The target is a lipocalin-like domain-containing protein from the FCB group of bacteria.

Target sequence: MNGCSGSDSTSVDDPVEAEPHELEGAWTTTGTDDRYGEASVRMQMKADGDLVVTIDLAVGGTLRFAGEWETQEKMLLLTGTYFEPDGQASATWSVEGDSVMVLRAADGDQQRWRRAG

Starting minibinder sequence: SMNPYEALAVIAGILRRIFDAVDRIEASGGRDERAKRELASLLEELKRNAEALERAMRRAEASGRKIMHYVKNAKNFVRKVIKDVEDYLRELAQ

Backbone model:
Amino acid sequence: MNGCSGSDSTSVDDPVEAEPHELEGAWTTTGTDDRYGEASVRMQMKADGDLVVTIDLAVGGTLRFAGEWETQEKMLLLTGTYFEPDGQASATWSVEGDSVMVLRAADGDQQRWRRAG
Amino acid sequence: SMNPYEALAVIAGILRRIFDAVDRIEASGGRDERAKRELASLLEELKRNAEALERAMRRAEASGRKIMHYVKNAKNFVRKVIKDVEDYLRELAQ
């Protein structure tokens, strides 16, 4: 009659209160074309790792895409059909004054995203 | 001739109507023949506008203009939707 329980449960840390990730929230950027107007692009990075990208075109129309985001230290990984053909994109990230997310791709291309309400 | 952003705006409207048509077909259990015909028509419209978008992007690149990354990503998404809707309609016809 030994009450040997196998280690059938590995209790992970109980969540007490998790601080939001620095990138969590909504971010927007604006693309412009001198002759054709502009687009507003919104990236909503949700706490559960879900990503929503919304593109509002000045000439009319809205596109919405679902995906996922995660970070590994200073690397941001984005996945989803929106990022075809590879299904993913990556960049190093930093945040300036809690208001601007800066993403730098491996080829040196840099994007600036402003925190939105 | 349309620029890439105008072409993308037209495509956005077509996509919404495609998803609405799919919803109606699904709600009817595959019995809504009018919605199936509408979906087939929207697919052909989407194909034409996807080609227009690609032509507009090539013209912009040839003139040295930088096309915003989200336009290129949206184009790739549209190609996926075309394939998926083609497969969907093929399955419905069986």

All structures and binding effects described here are predicted from modelled interfaces, not measured.

The first step edits binder asparagine 73 to leucine, which is expected to leave affinity about unchanged. Asn73, on helix 3, rests against target Tyr82, while leucine also reaches target Phe65 and Phe83. Nearby, binder Asn76 gains hydrogen bonds to target Tyr82 and Glu84. The contacts do not explain why these additions bring no benefit, and the starting design remains the best design so far.

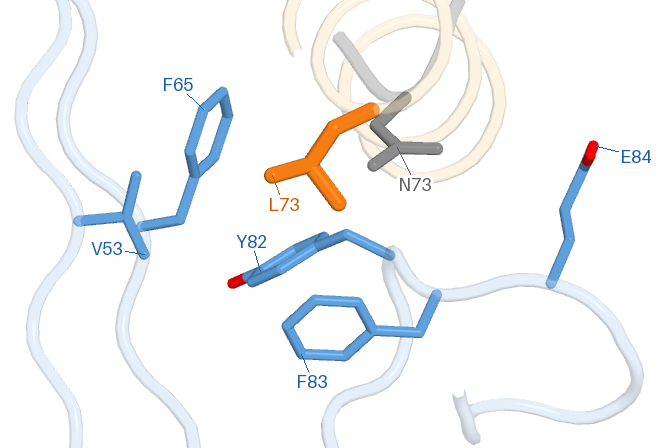
Asparagine 73 to leucine beside target Phe65, Tyr82 and Phe83, with the old side chain gray, the new one orange and target residues blue. Throughout, dashed lines are the polar contacts of just the one model drawn; some don't hold up in repeat predictions, and the text doesn't count them.

Next come three binder edits: leucine 8 to methionine, arginine 65 to tyrosine and phenylalanine 77 to leucine. Together they are expected to reduce affinity. Originally, Leu8 touches target Leu57 and Leu63, Arg65 forms a salt bridge with target Asp33, and Phe77 lies against target Phe65 and Thr81. The variant cannot be placed reliably on the target, so the cause stays uncertain, and the edits are dropped.

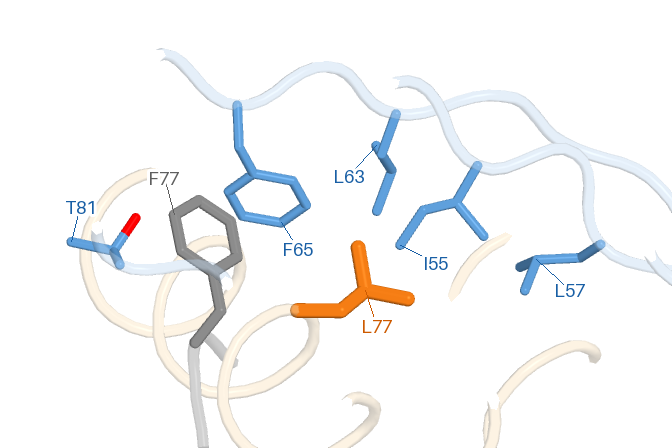
Phenylalanine 77 to leucine near target Leu63, Phe65 and Thr81.

Changing binder leucine 8 to phenylalanine, asparagine 73 to tyrosine and phenylalanine 77 to tyrosine is also expected to reduce affinity. Each edit enlarges a side chain that already touches the target, so crowding is plausible, but no dependable model of the complex emerges to confirm it. The starting design stays.

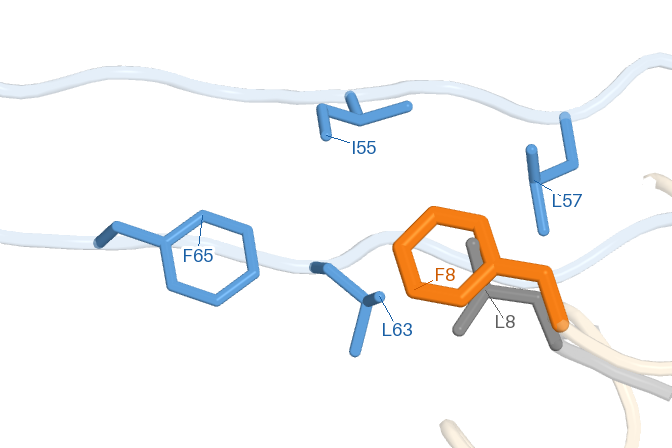
Leucine 8 to phenylalanine near target Ile55, Leu57 and Leu63.

The following step edits binder histidine 69 to tryptophan and is expected to enhance affinity greatly. His69, on helix 3, has no consistent partner, whereas tryptophan settles against target Tyr82, Gln111 and Trp113. Its broad ring probably buries surface that histidine leaves uncovered. Elsewhere, binder Tyr5 gains contact with target Ala39, and binder Leu8 loses target Leu63. This variant becomes the best design so far.

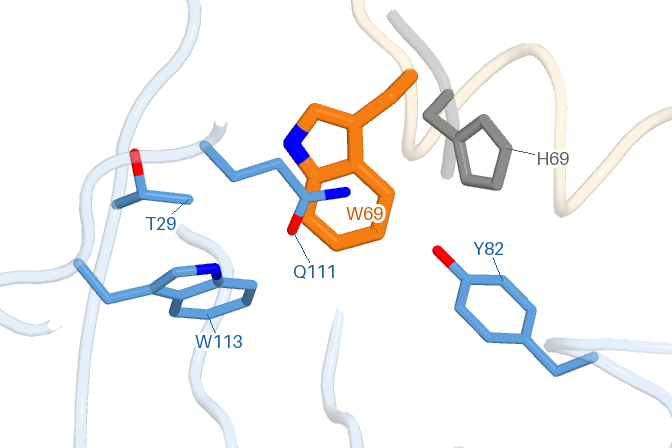
Histidine 69 to tryptophan among target Tyr82, Gln111 and Trp113.

On that background, binder tyrosine 5 to histidine, serine 63 to glutamate and arginine 65 to histidine are jointly expected to enhance affinity. On helix 1, His5 trades contact with target Ala39 for target Tyr36 and Leu57, and hydrogen bonds to the Tyr36 backbone. On helix 2, Glu63 forms a salt bridge with target Arg35, where serine had no lasting contact. Binder Arg65, a loop residue, had come to sit near that same positive charge; histidine instead lies against Arg35 and Tyr36 and hydrogen bonds to target Asp33. Better charge matching may contribute, though no single edit can be credited. All three are carried forward.

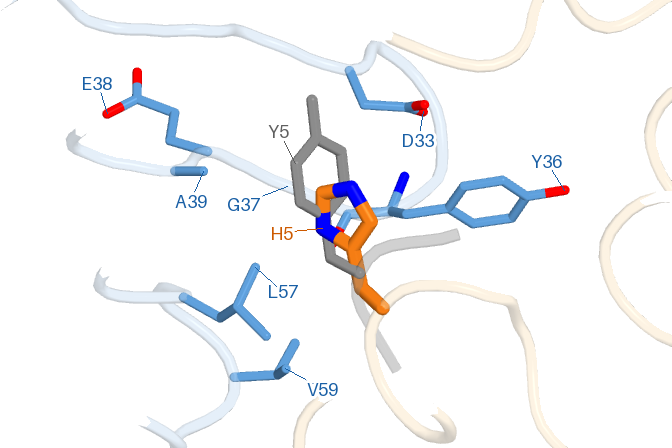
Tyrosine 5 to histidine near target Tyr36, Ala39 and Leu57.

Binder asparagine 73 to leucine is now tried again, and this time it is expected to enhance affinity. As before, leucine extends the contact from target Tyr82 to Phe65 and Phe83, an aromatic patch suited to a nonpolar side chain. Since the same contacts brought no gain earlier, the benefit seems to depend on the intervening edits. Leu73 joins the best design so far.

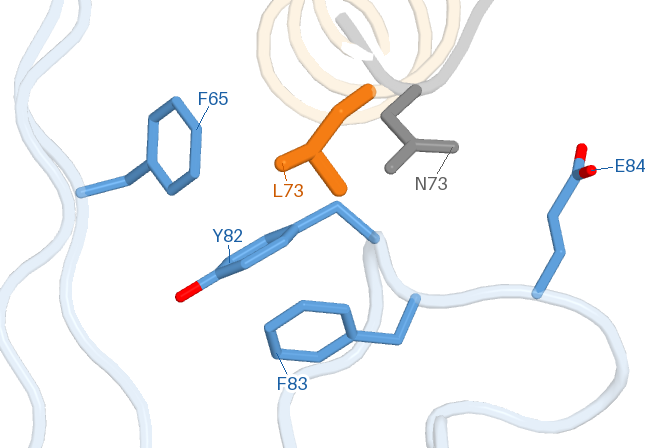
Asparagine 73 to leucine against target Phe65, Tyr82 and Phe83.

A large drop in affinity is expected from editing binder asparagine 76 to aspartate. Asn76, on helix 3, hydrogen bonds to the backbone of target Tyr82 and to Glu84, while aspartate only grazes Tyr82. Although similar in shape, aspartate lacks the amide's hydrogen bond donor and brings a negative charge near Glu84, which likely explains the loss. Asparagine is retained.

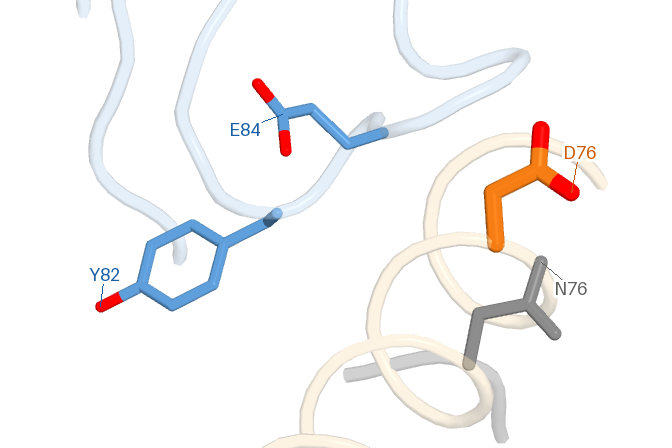
Asparagine 76 to aspartate beside target Tyr82 and Glu84.

The next step combines binder phenylalanine 77 to tyrosine, lysine 80 to alanine and valine 85 to alanine, all on helix 3, and is expected to reduce affinity. Tyr77 keeps phenylalanine's contacts with target Phe65 and Tyr82, Ala80 loses lysine's contact with target Thr81, and position 85 has no regular partner either way. This step alone cannot apportion the loss, and the edits are discarded.

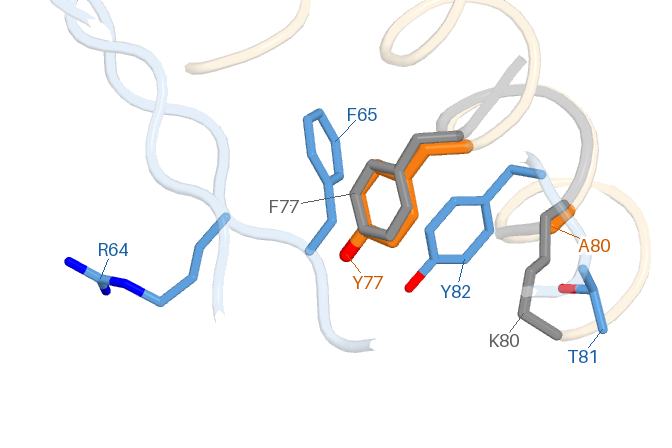
Phenylalanine 77 to tyrosine and lysine 80 to alanine near target Phe65, Thr81 and Tyr82.

By itself, binder lysine 80 to alanine is expected to reduce affinity too. Lysine's long side chain lies against target Thr81, whereas alanine merely brushes target Tyr82. Reach appears to matter here, and lysine stays.

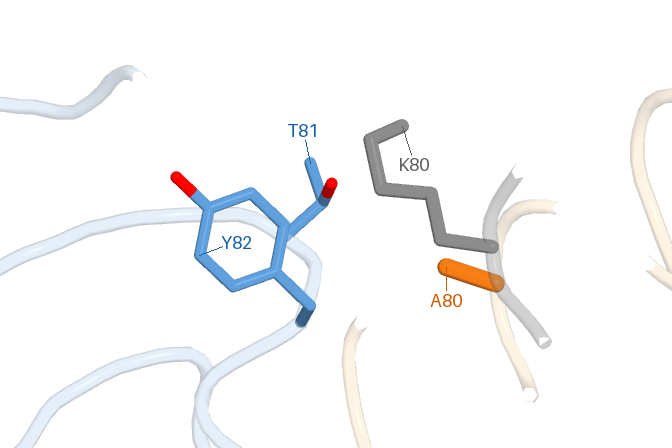
Lysine 80 to alanine near target Thr81 and Tyr82.

Editing binder alanine 12 to proline, tyrosine 70 to methionine and leucine 73 to tyrosine is expected to reduce affinity sharply. In the best design so far, Ala12 fits against target Gly61, Thr62 and Leu63. Binder Tyr70 covers target Gly31, Ala39, Val41 and Ile55 and hydrogen bonds to the Gly31 backbone. Proline may distort helix 1, and the other edits may spoil the packing of helix 3, but the variant has no trustworthy bound arrangement to examine. It is set aside.

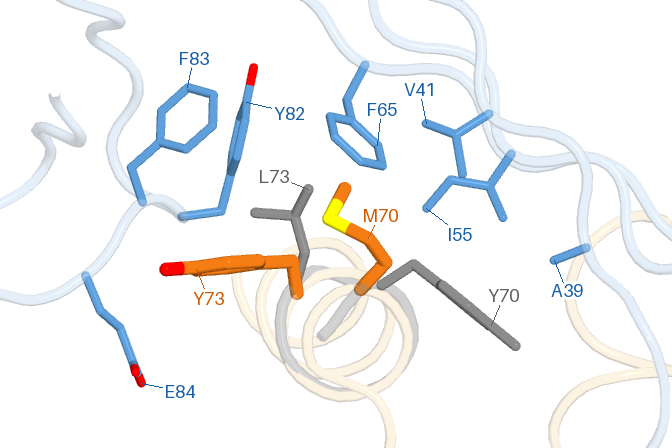
Tyrosine 70 to methionine and leucine 73 to tyrosine, overlaid on the earlier design's pose, near target Val41, Ile55, Phe65 and Tyr82.

With binder asparagine 3 to serine, glutamate 6 to arginine and tyrosine 70 to aspartate, affinity is again expected to fall steeply. Before the edits, Asn3 rests on target Tyr36 and Glu6 skims target Val59. Aspartate at position 70 would put a charge on a nonpolar patch, a plausible cost, though the variant's placement is too uncertain to tell. None of the edits is kept.

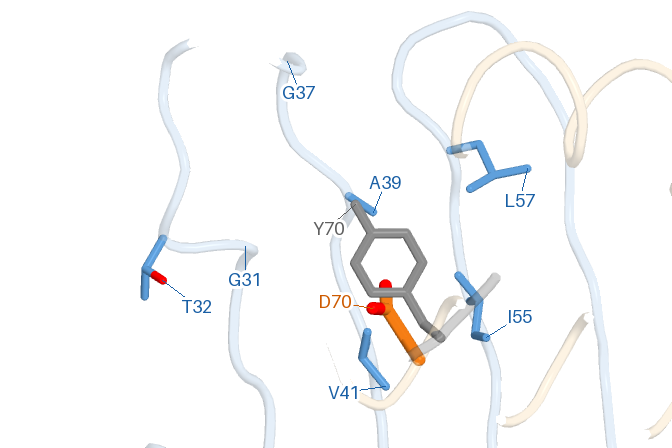
Tyrosine 70 to aspartate near target Gly31, Ala39, Val41 and Ile55.

Binder phenylalanine 77 to tyrosine, made alone, is expected to reduce affinity. Both rings contact target Phe65 and Tyr82, so the contacts offer no clear explanation. The added hydroxyl may be costly to accommodate beside these aromatic residues. Phenylalanine remains.

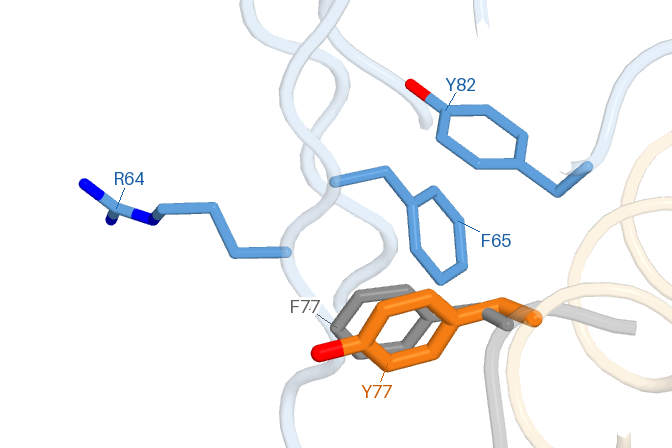
Phenylalanine 77 to tyrosine near target Arg64, Phe65 and Tyr82.

Little change in affinity is expected from binder tyrosine 70 to phenylalanine. The hydrogen bond to the backbone of target Gly31 disappears, but the ring still covers Gly31, Ala39, Val41 and Ile55. This suggests that the ring matters more than the hydroxyl. The best design so far keeps tyrosine.

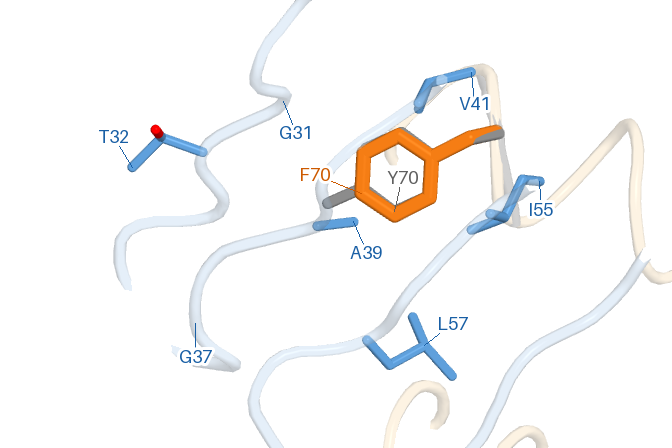
Tyrosine 70 to phenylalanine over target Gly31, Ala39, Val41 and Ile55.

Another step edits binder histidine 65 to phenylalanine, leucine 73 to methionine and asparagine 76 to leucine, and is expected to reduce affinity substantially. The new ring at position 65 still meets target Arg35 and Tyr36 but cannot hydrogen bond to Asp33. Met73 keeps target Phe65 and Phe83 while losing Tyr82, and Leu76 gives up asparagine's hydrogen bonds to Tyr82 and Glu84. Lost polar pairing is a likely contributor, as with aspartate at position 76, although the effects cannot be separated. The edits are dropped.

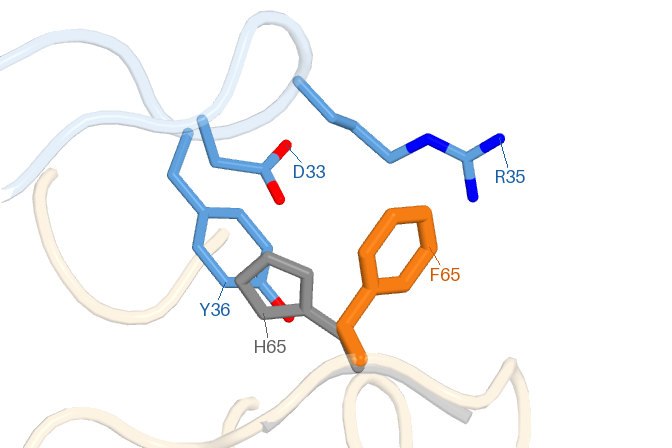
Histidine 65 to phenylalanine near target Asp33, Arg35 and Tyr36, with the old binder overlaid on the new pose.

Binder glutamate 6 to tyrosine, alanine 9 to proline and phenylalanine 77 to tyrosine are together expected to reduce affinity. On helix 1, Tyr6 makes fuller contact with target Val59, and Pro9 with target Leu57 and Val59. Tyr77 now hydrogen bonds to the backbone of target Arg64. However, binder Asn3 and His5 lose their packing against target Tyr36. That shift, helix strain from proline, or the already unfavorable Tyr77 could outweigh the gains. The best design so far stands.

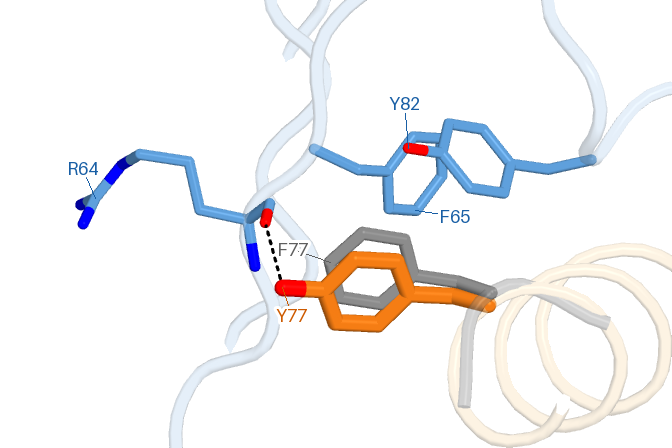
Phenylalanine 77 to tyrosine beside target Arg64, Phe65 and Tyr82.

Editing binder asparagine 3 to glutamate is expected to reduce affinity greatly. This loop residue moves from target Tyr36 to Arg35 without forming a salt bridge. Binder His65 also loses Tyr36, and binder His5 loses target Leu57. Other contacts appear, including binder Ile67 against Tyr36, but the rearranged region seems to fit less well. Asparagine is kept.

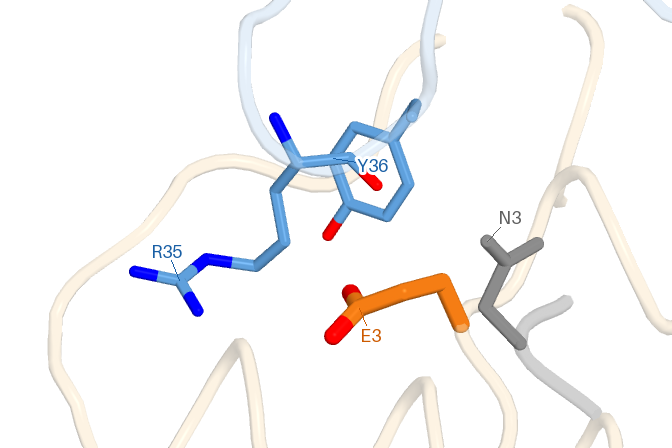
Asparagine 3 to glutamate near target Arg35 and Tyr36.

The overall best design carries five edits: tyrosine 5 to histidine, serine 63 to glutamate, arginine 65 to histidine, histidine 69 to tryptophan and asparagine 73 to leucine. Its interface is modelled with confidence, and its affinity is expected to be greatly enhanced over the start.

Final sequence: SMNPHEALAVIAGILRRIFDAVDRIEASGGRDERAKRELASLLEELKRNAEALERAMRRAEAEGHKIMWYVKLAKNFVRKVIKDVEDYLRELAQ

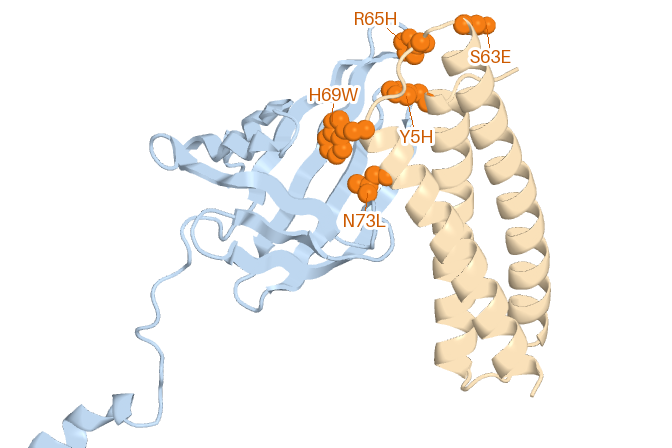
The final complex, with the target pale blue, the binder pale orange and side chains that differ from the start as orange spheres.

Against this target, the predictions favor a largely nonpolar helix 3 face. It carries tryptophan at binder position 69, which ends up against target Val41 and Trp113, and tyrosine or phenylalanine at 70, over target Ala39, Val41 and Ile55. Leucine at 73, given the other retained edits, and phenylalanine at 77 suit the patch around target Phe65 and Tyr82.

Around that face, the predictions favor specific polar residues: asparagine at binder position 76 for target Tyr82 and Glu84, the long lysine at 80 for target Thr81, and asparagine at 3 for target Tyr36. Binder His5, Glu63 and His65 are favored as a set around target Asp33, Arg35 and Tyr36.

The predictions argue against aspartate at binder position 76, glutamate at 3, tyrosine at 77 and alanine at 80. Prolines in helix 1 and nonaromatic residues at 70 also warrant caution, although they appear only in combination with other edits.